# Reading the interface between a minibinder and a ketosteroid isomerase homolog

The surface in question belongs to a ketosteroid isomerase homolog from Alphaproteobacteria. It combines a short helical stretch, several strands and proline-containing loops, with aromatic side chains lying among charged ones. A helical minibinder of 79 residues covers it, mainly with its third helix. All structures here are computed, and every binding outcome is a prediction drawn from those models rather than a measurement.

Target sequence: MTRYHLTSIILAAAIGLGTPALQADDLLSGYEATALEQEVAAVEAAFAKTMADRDFDAFASFLDEETVFWGPNVPDRGRDAVMMRWRPYYDGEAAPFSWAPETVLVLNSGTLAHSTGPVKAPDGTVVAYYHSTWRKNADGDWKIIFDKGQRYCPPTTATPQD

Starting binder sequence: DDDDDDDDDDIQIIRAILELYEKAIELGGKFTLDDVEEVLDNYNISAFDYALLVGIYVDFKRSGDPSYFLEVVDKYLNR

Structure prediction before any mutation:
Amino acid sequence: MTRYHLTSIILAAAIGLGTPALQADDLLSGYEATALEQEVAAVEAAFAKTMADRDFDAFASFLDEETVFWGPNVPDRGRDAVMMRWRPYYDGEAAPFSWAPETVLVLNSGTLAHSTGPVKAPDGTVVAYYHSTWRKNADGDWKIIFDKGQRYCPPTTATPQD
Amino acid sequence: DDDDDDDDDDIQIIRAILELYEKAIELGGKFTLDDVEEVLDNYNISAFDYALLVGIYVDFKRSGDPSYFLEVVDKYLNR
């Protein structure tokens, strides 16, 4: 029994023992994000696209009814509070910032995911990292239930901005 | 009772924007991202407010027009 087969057997243990060698070869290629992690990354990208599209109604549609966003002093609890906090970002023709998923991890249950990635100014400068938690609801839709941004301060004095 | 916490956040962001506006006028083309960060370190604002304000700074640097800072104040006054 090889390391390769042990990985196969773990994946196939609910089915049976003595799996063919073909399954072992498939497991050696398994260092990519899972299909479910790719699905949530696409959900996060669609969420980020609402900012690029200036589509506040679409933004609000991703919010779970009981979502909590971190505030600097007081958390924004519930869809209405989050919508009130985020409304100013959607005013005007130009997006004030953008973001994209960099890492997505999904619990083995398949119902909760954590997503992180850079937040960028319009010139591409990374200004923060977001951290969001997504939950799959009873209808099979992913909704954001937690969100927090963390300011990113690059090394100083090396900026060639004169 | 503690409803003024939300008002305090709005006051913090508006004061931060106005201080950045004053710096933009004072420093003109010498206004840097380090100056933005130095101002904003005096305020308790979210990372997304920070991202917004850096975006406005970028617009100022490209255009030379400090009025971008005043335009964003209206977004907070009208919510």

Each variant makes one mutation in the current lead, the best design so far, and is compared with it. The starting binder is the first lead.

## F48->W

Would F48->W, in the binder's third helix, tighten or loosen the predicted grip on the target?

Result: Loosen it greatly, so the lead is unchanged.

F48 rests against the target's aromatic W86, Y89, F97 and Y130, and reaches the strand from D147 to G149. With the larger tryptophan, the complex cannot be modeled reliably, leaving no new contacts to explain the loss. The position appears sensitive, though this does not show that tryptophan cannot fit.

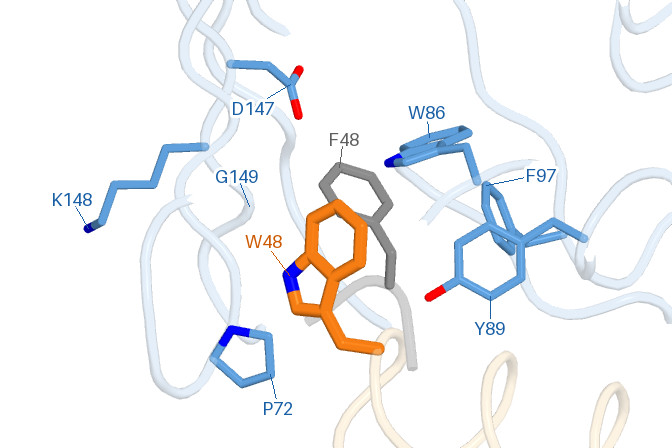
F48->W among target residues including W86, Y89, F97 and D147, with the old side chain gray, the new one orange and the target's residues blue. Here and below, any dashes link polar atoms that lie close in one sampled model; the text goes by what most predictions agree on, which may be fewer bonds.

## N44->I

How does N44->I, in the loop before the binder's third helix, look for binding?

Result: Promising: predicted binding improves, and this variant becomes the current lead.

N44 touches the target's P72 and hydrogen bonds to its backbone and to N73. Isoleucine gives up both bonds but stays against P72, whose ring may suit a nonpolar neighbor better. Elsewhere, the binder's V58 meets the target's P122, while its K75 loses a hydrogen bond to the backbone of target D91.

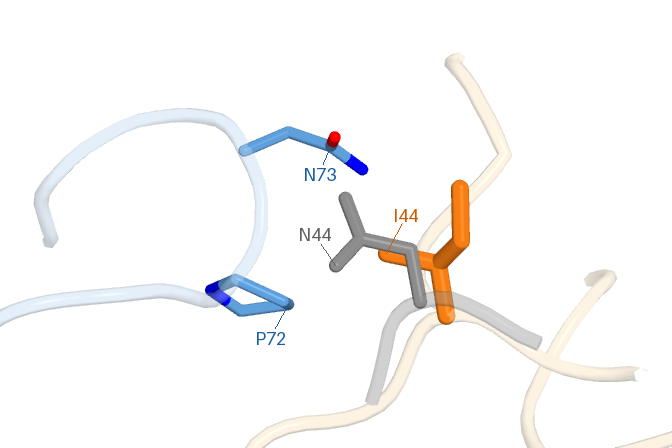
N44->I beside the target's P72 and N73.

## D9->E

Does D9->E, in the binder's first helix, raise, lower or preserve predicted binding?

Result: It roughly preserves it, and the lead keeps D9.

Both acids lie against the target's P72 and R85 and form a salt bridge with R85. The longer glutamate loses the hydrogen bond to target N73 at little apparent cost, suggesting that the charge pairing matters more than that bond.

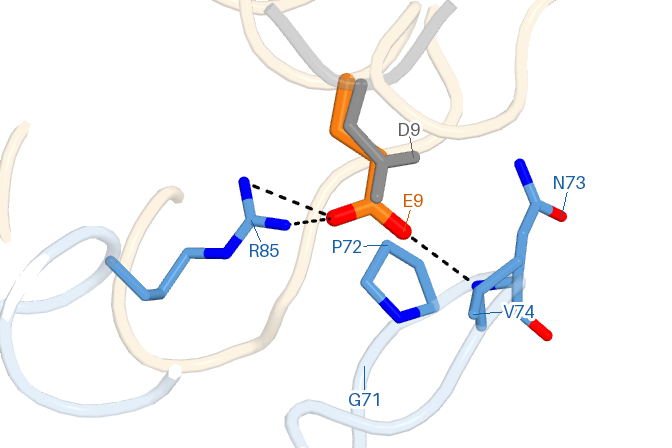
D9->E near the target's P72, N73 and R85.

## L52->S

Would L52->S, in the binder's third helix, help or hurt the modeled interaction?

Result: Hurt, so leucine stays.

L52 sits against the target's Y89 and P96. Serine keeps those neighbors and adds F97, and the binder's K75 regains its bond to the backbone of target D91. Yet extra neighbors need not mean better packing: a small polar side chain probably covers these rings less well than leucine.

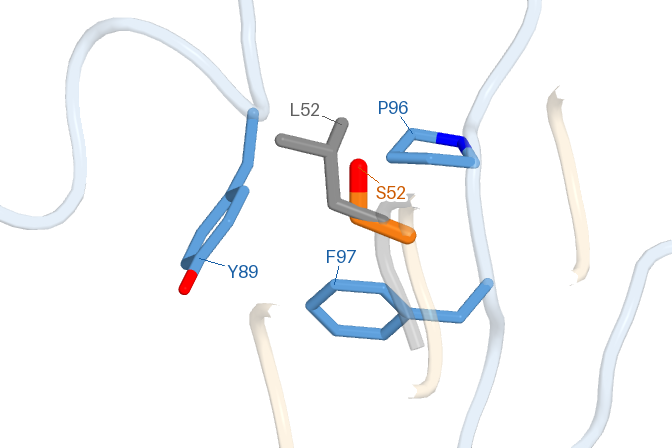
L52->S with the target's Y89, P96 and F97.

## F48->P

Should F48->P, in the binder's third helix, be considered a gain-of-binding variant?

Result: No, it is predicted to lose a great deal of binding and is set aside.

Proline still touches the target's W86, Y89 and F97 but no longer reaches Y130, D147 or G149. The binder's A47, V58 and Y76 also lose contact with target R151, P122 and P88, respectively, although its V54 picks up A121. The short ring likely leaves the aromatic pocket underfilled, and may alter the helix too.

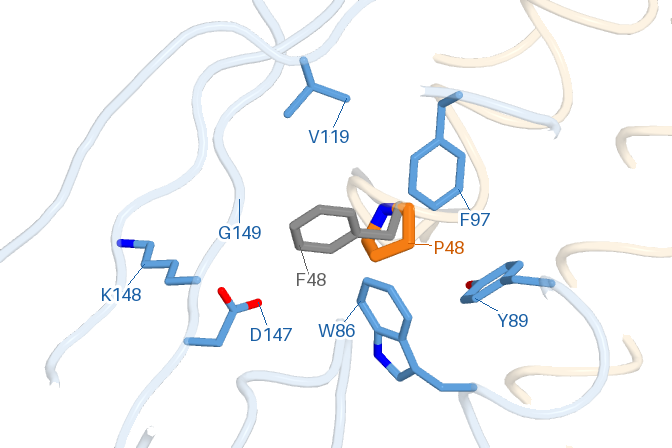
F48->P facing the target's W86, Y89, F97 and D147 to G149.

## F48->L

In what direction, if any, would F48->L at the same binder position move predicted binding?

Result: Steeply downward, and the lead retains F48.

Phenylalanine spans the pocket from the target's W86 to G149, whereas the leucine variant has no dependable placement on the target. Leucine is hydrophobic but smaller and not flat, so nonpolar character alone seems insufficient here.

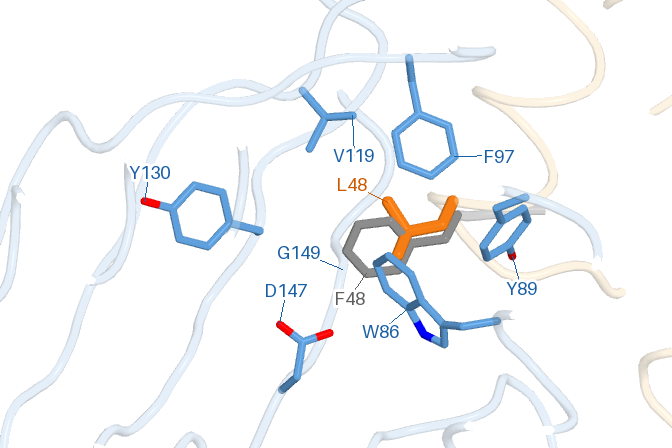
F48->L amid the target's W86, Y89, F97 and Y130.

## F48->I

Would F48->I in the binder tighten or loosen the modeled grip?

Result: Loosen it severely, so the mutation is dropped.

Again the binder's position is too uncertain for new contacts to be read. Isoleucine branches close to the backbone and, like leucine, has no ring to lay against the target's aromatics. Together they suggest that the pocket prefers a broad, flat side chain.

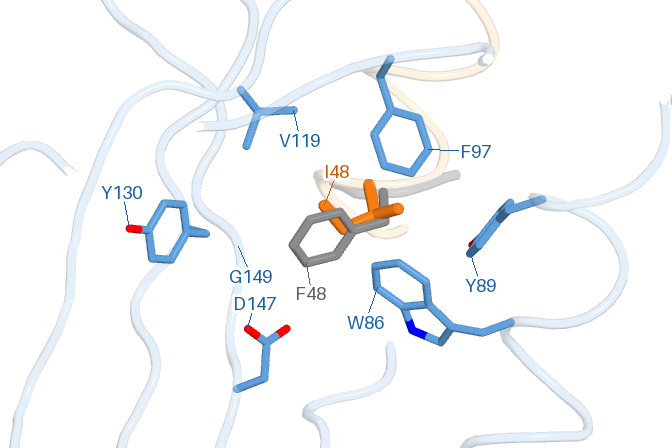
F48->I with the target's W86, Y89, F97 and Y130 around it.

## D49->Y

How does D49->Y, in the binder's third helix, look for binding?

Result: Very poor; predicted binding deteriorates sharply, and D49 remains.

D49 hydrogen bonds to the target's Y89 through both its backbone and its side chain. With tyrosine, no trustworthy complex emerges. Tyrosine can form hydrogen bonds too, but probably cannot reproduce the geometry of the short carboxylate.

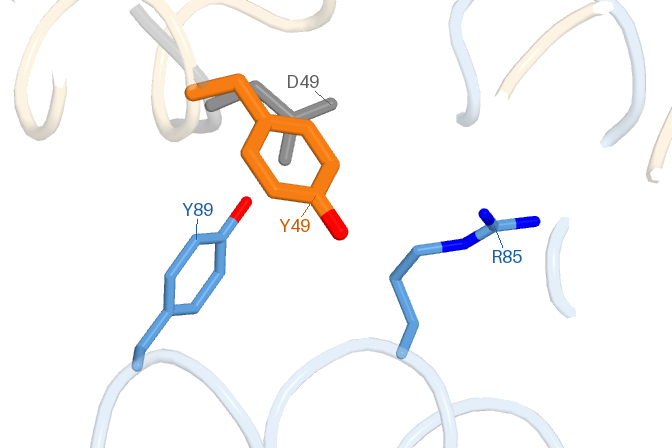
D49->Y near the target's R85 and Y89.

## D59->L

Does D59->L, farther along the binder's third helix, raise, lower or preserve predicted binding?

Result: It raises it, and the new lead carries L59 along with I44.

D59 has no consistent partner on the target. Leucine reaches the target's A94, plausibly extending the hydrophobic interface at its edge. The binder's R79 also ceases to sit near the like-charged target R85, which may contribute.

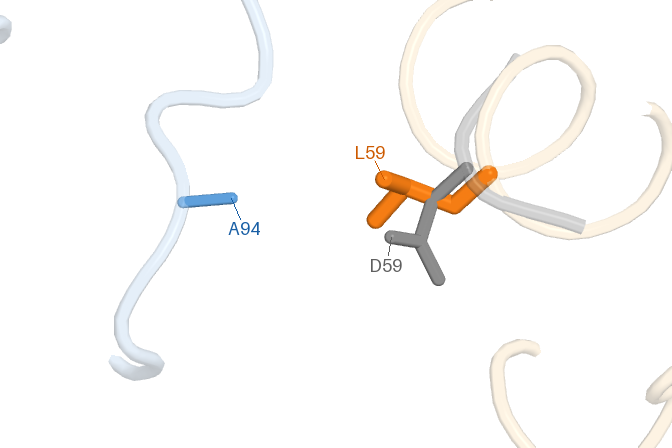
D59->L beside the target's A94.

## F48->Y

Would F48->Y, in the binder's third helix, help or hurt the modeled interaction?

Result: Neither, really, so the lead keeps phenylalanine.

Tyrosine holds on to most of the same target neighbors, losing F97 and gaining K148. It hydrogen bonds to D147 and the backbone of G149, while the binder's K75 bonds again to the backbone of target D91. The ring probably preserves the fit, and the new pocket bonds may only repay the cost of taking a hydroxyl out of water.

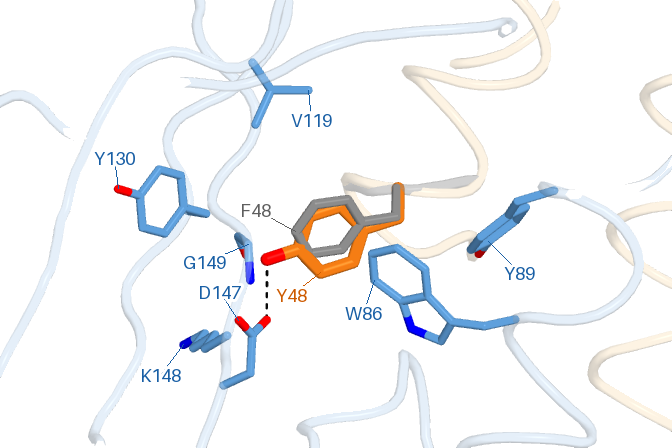
F48->Y with the target's W86, Y89, Y130, D147 and G149.

## I45->L

Should I45->L, in the loop before the binder's third helix, be considered a gain-of-binding variant?

Result: No, it is predicted to be about neutral, and I45 stays.

Either side chain only grazes the target's P72. Reshaping a nonpolar residue this peripheral presumably changes little that the target encounters.

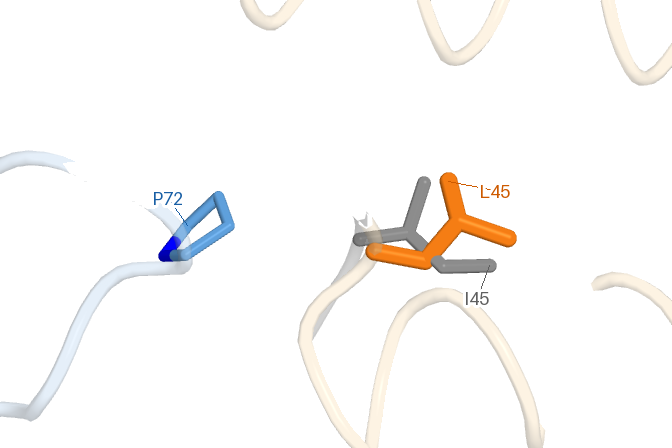
I45->L near the target's P72.

## G55->M

In what direction, if any, would G55->M, in the binder's third helix, move predicted binding?

Result: Far downward, so the lead keeps its glycine.

G55 just brushes the target's P96 and P122, and the methionine variant finds no convincing bound arrangement. Faint contact need not mean spare room: glycine may let the helix lie close to these loops, where a long side chain would push it away.

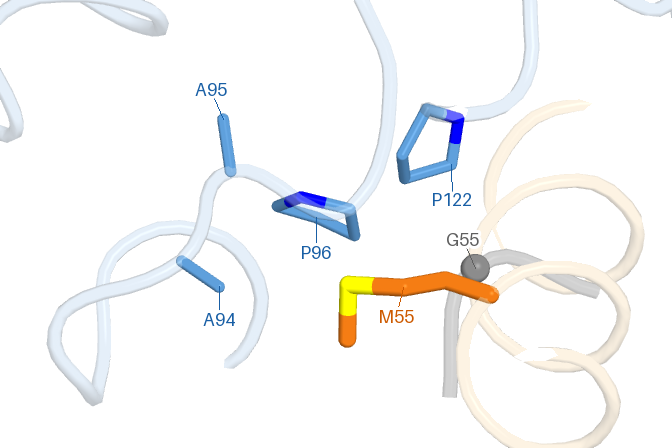
G55->M by the target's A94, A95, P96 and P122.

## A51->P

Would A51->P, within the binder's third helix, tighten or loosen the predicted grip?

Result: Loosen it dramatically, and alanine is retained.

A51 nestles against the target's F97. Proline adds target V119 and V127, but the binder's A47 loses Q150 and R151. Proline lacks the amide hydrogen that would bond to A47 one turn earlier, so a distorted helix is a likely cause.

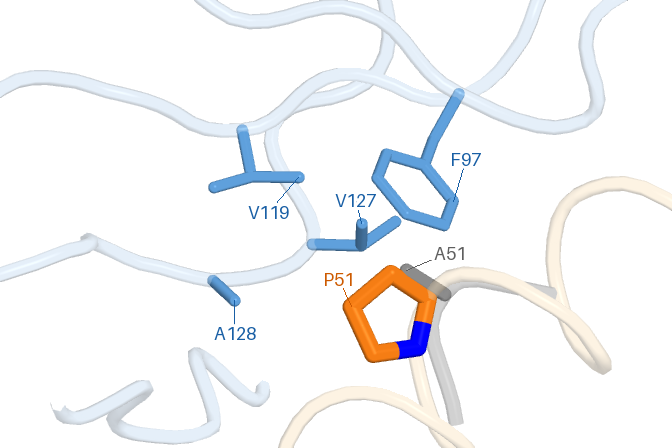
A51->P facing the target's F97, V119 and V127.

## D49->M

How does D49->M, in the binder's third helix, look for binding?

Result: Very poor; predicted binding falls steeply, and the lead is unchanged.

Methionine is flexible but is a weak substitute for aspartate as a hydrogen-bond partner of the target's Y89, and the models leave this variant's docking unresolved. With the tyrosine result, this suggests a need for a compact polar group, though size and charge are not tested separately.

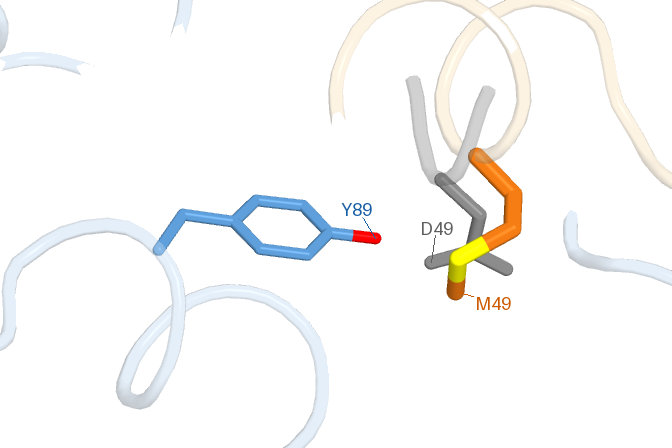
D49->M beside the target's Y89.

## K75->R

Does K75->R, in the binder's fourth helix, raise, lower or preserve predicted binding?

Result: It raises it, and R75 joins I44 and L59 in the current lead.

Here K75 simply leans on the target's D91. Arginine lies against both P88 and D91 and hydrogen bonds to their backbones. Its broad guanidinium group can bridge backbone carbonyls, which apparently outweighs coming near the target's positively charged R54.

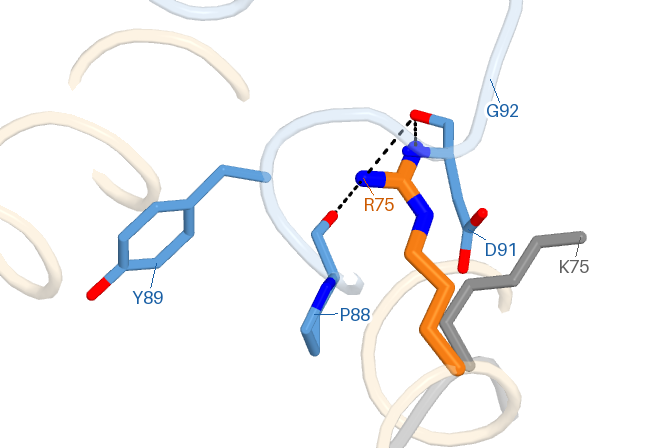
K75->R along the target's P88, Y89, D91 and G92.

## F48->W with I44, L59 and R75

Would F48->W, now made in a binder carrying these mutations, help or hurt the modeled interaction?

Result: Neither, really, and the lead stays with F48.

Tryptophan keeps the target's W86, Y89, F97, Y130 and D147, trades G149 for W99 and V119, and hydrogen bonds to D147. The pocket can therefore hold it in the model, despite the heavy predicted loss in the starting binder. Better anchoring elsewhere may explain the difference, but no single mutation can be credited.

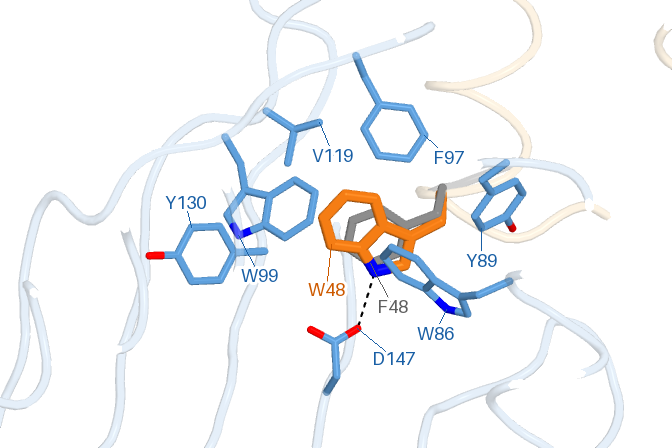
F48->W among the target's W86, Y89, F97, W99, V119, Y130 and D147.

## The final design

The best design combines N44->I, D59->L and K75->R. It is predicted to bind far better than the starting binder, and its interface is modeled with confidence.

Final binder sequence: DDDDDDDDDDIQIIRAILELYEKAIELGGKFTLDDVEEVLDNYIISAFDYALLVGIYVLFKRSGDPSYFLEVVDRYLNR

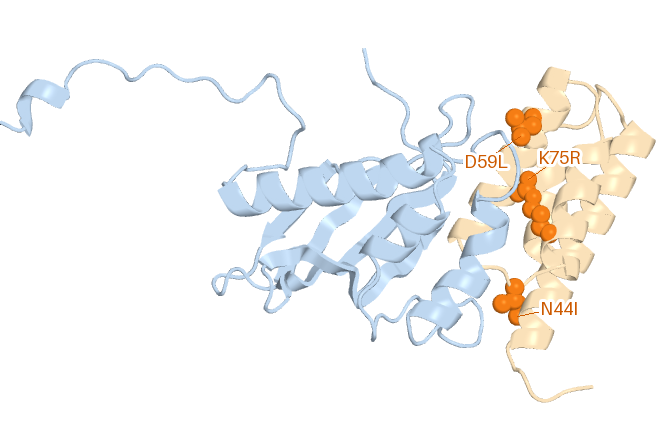
The final complex, with the target pale blue, the binder pale orange and the side chains that differ from the start as orange spheres.

## What this target wants from a binder

The predictions favor a core built on the binder's third helix. Position 48 needs an aromatic ring among the target's W86, Y89, F97 and Y130. Phenylalanine works throughout, tyrosine matches it, and tryptophan does so only in the improved design. Nearby, the models favor aspartate at 49 to hydrogen bond with target Y89, alanine at 51 against F97, leucine at 52 over Y89 and P96, and glycine at 55.

The predicted gains lie around that core: nonpolar side chains at binder positions 44 and 59, against the target's P72 and A94, and arginine at 75, bonding to the backbone of P88 and D91. Either acid serves at binder position 9 opposite target R85, and position 45 accepts isoleucine or leucine.

In the binder, the predictions argue against aliphatic replacements at 48, proline at 48 or 51, large uncharged residues at 49, a small polar residue at 52 and a long side chain at 55.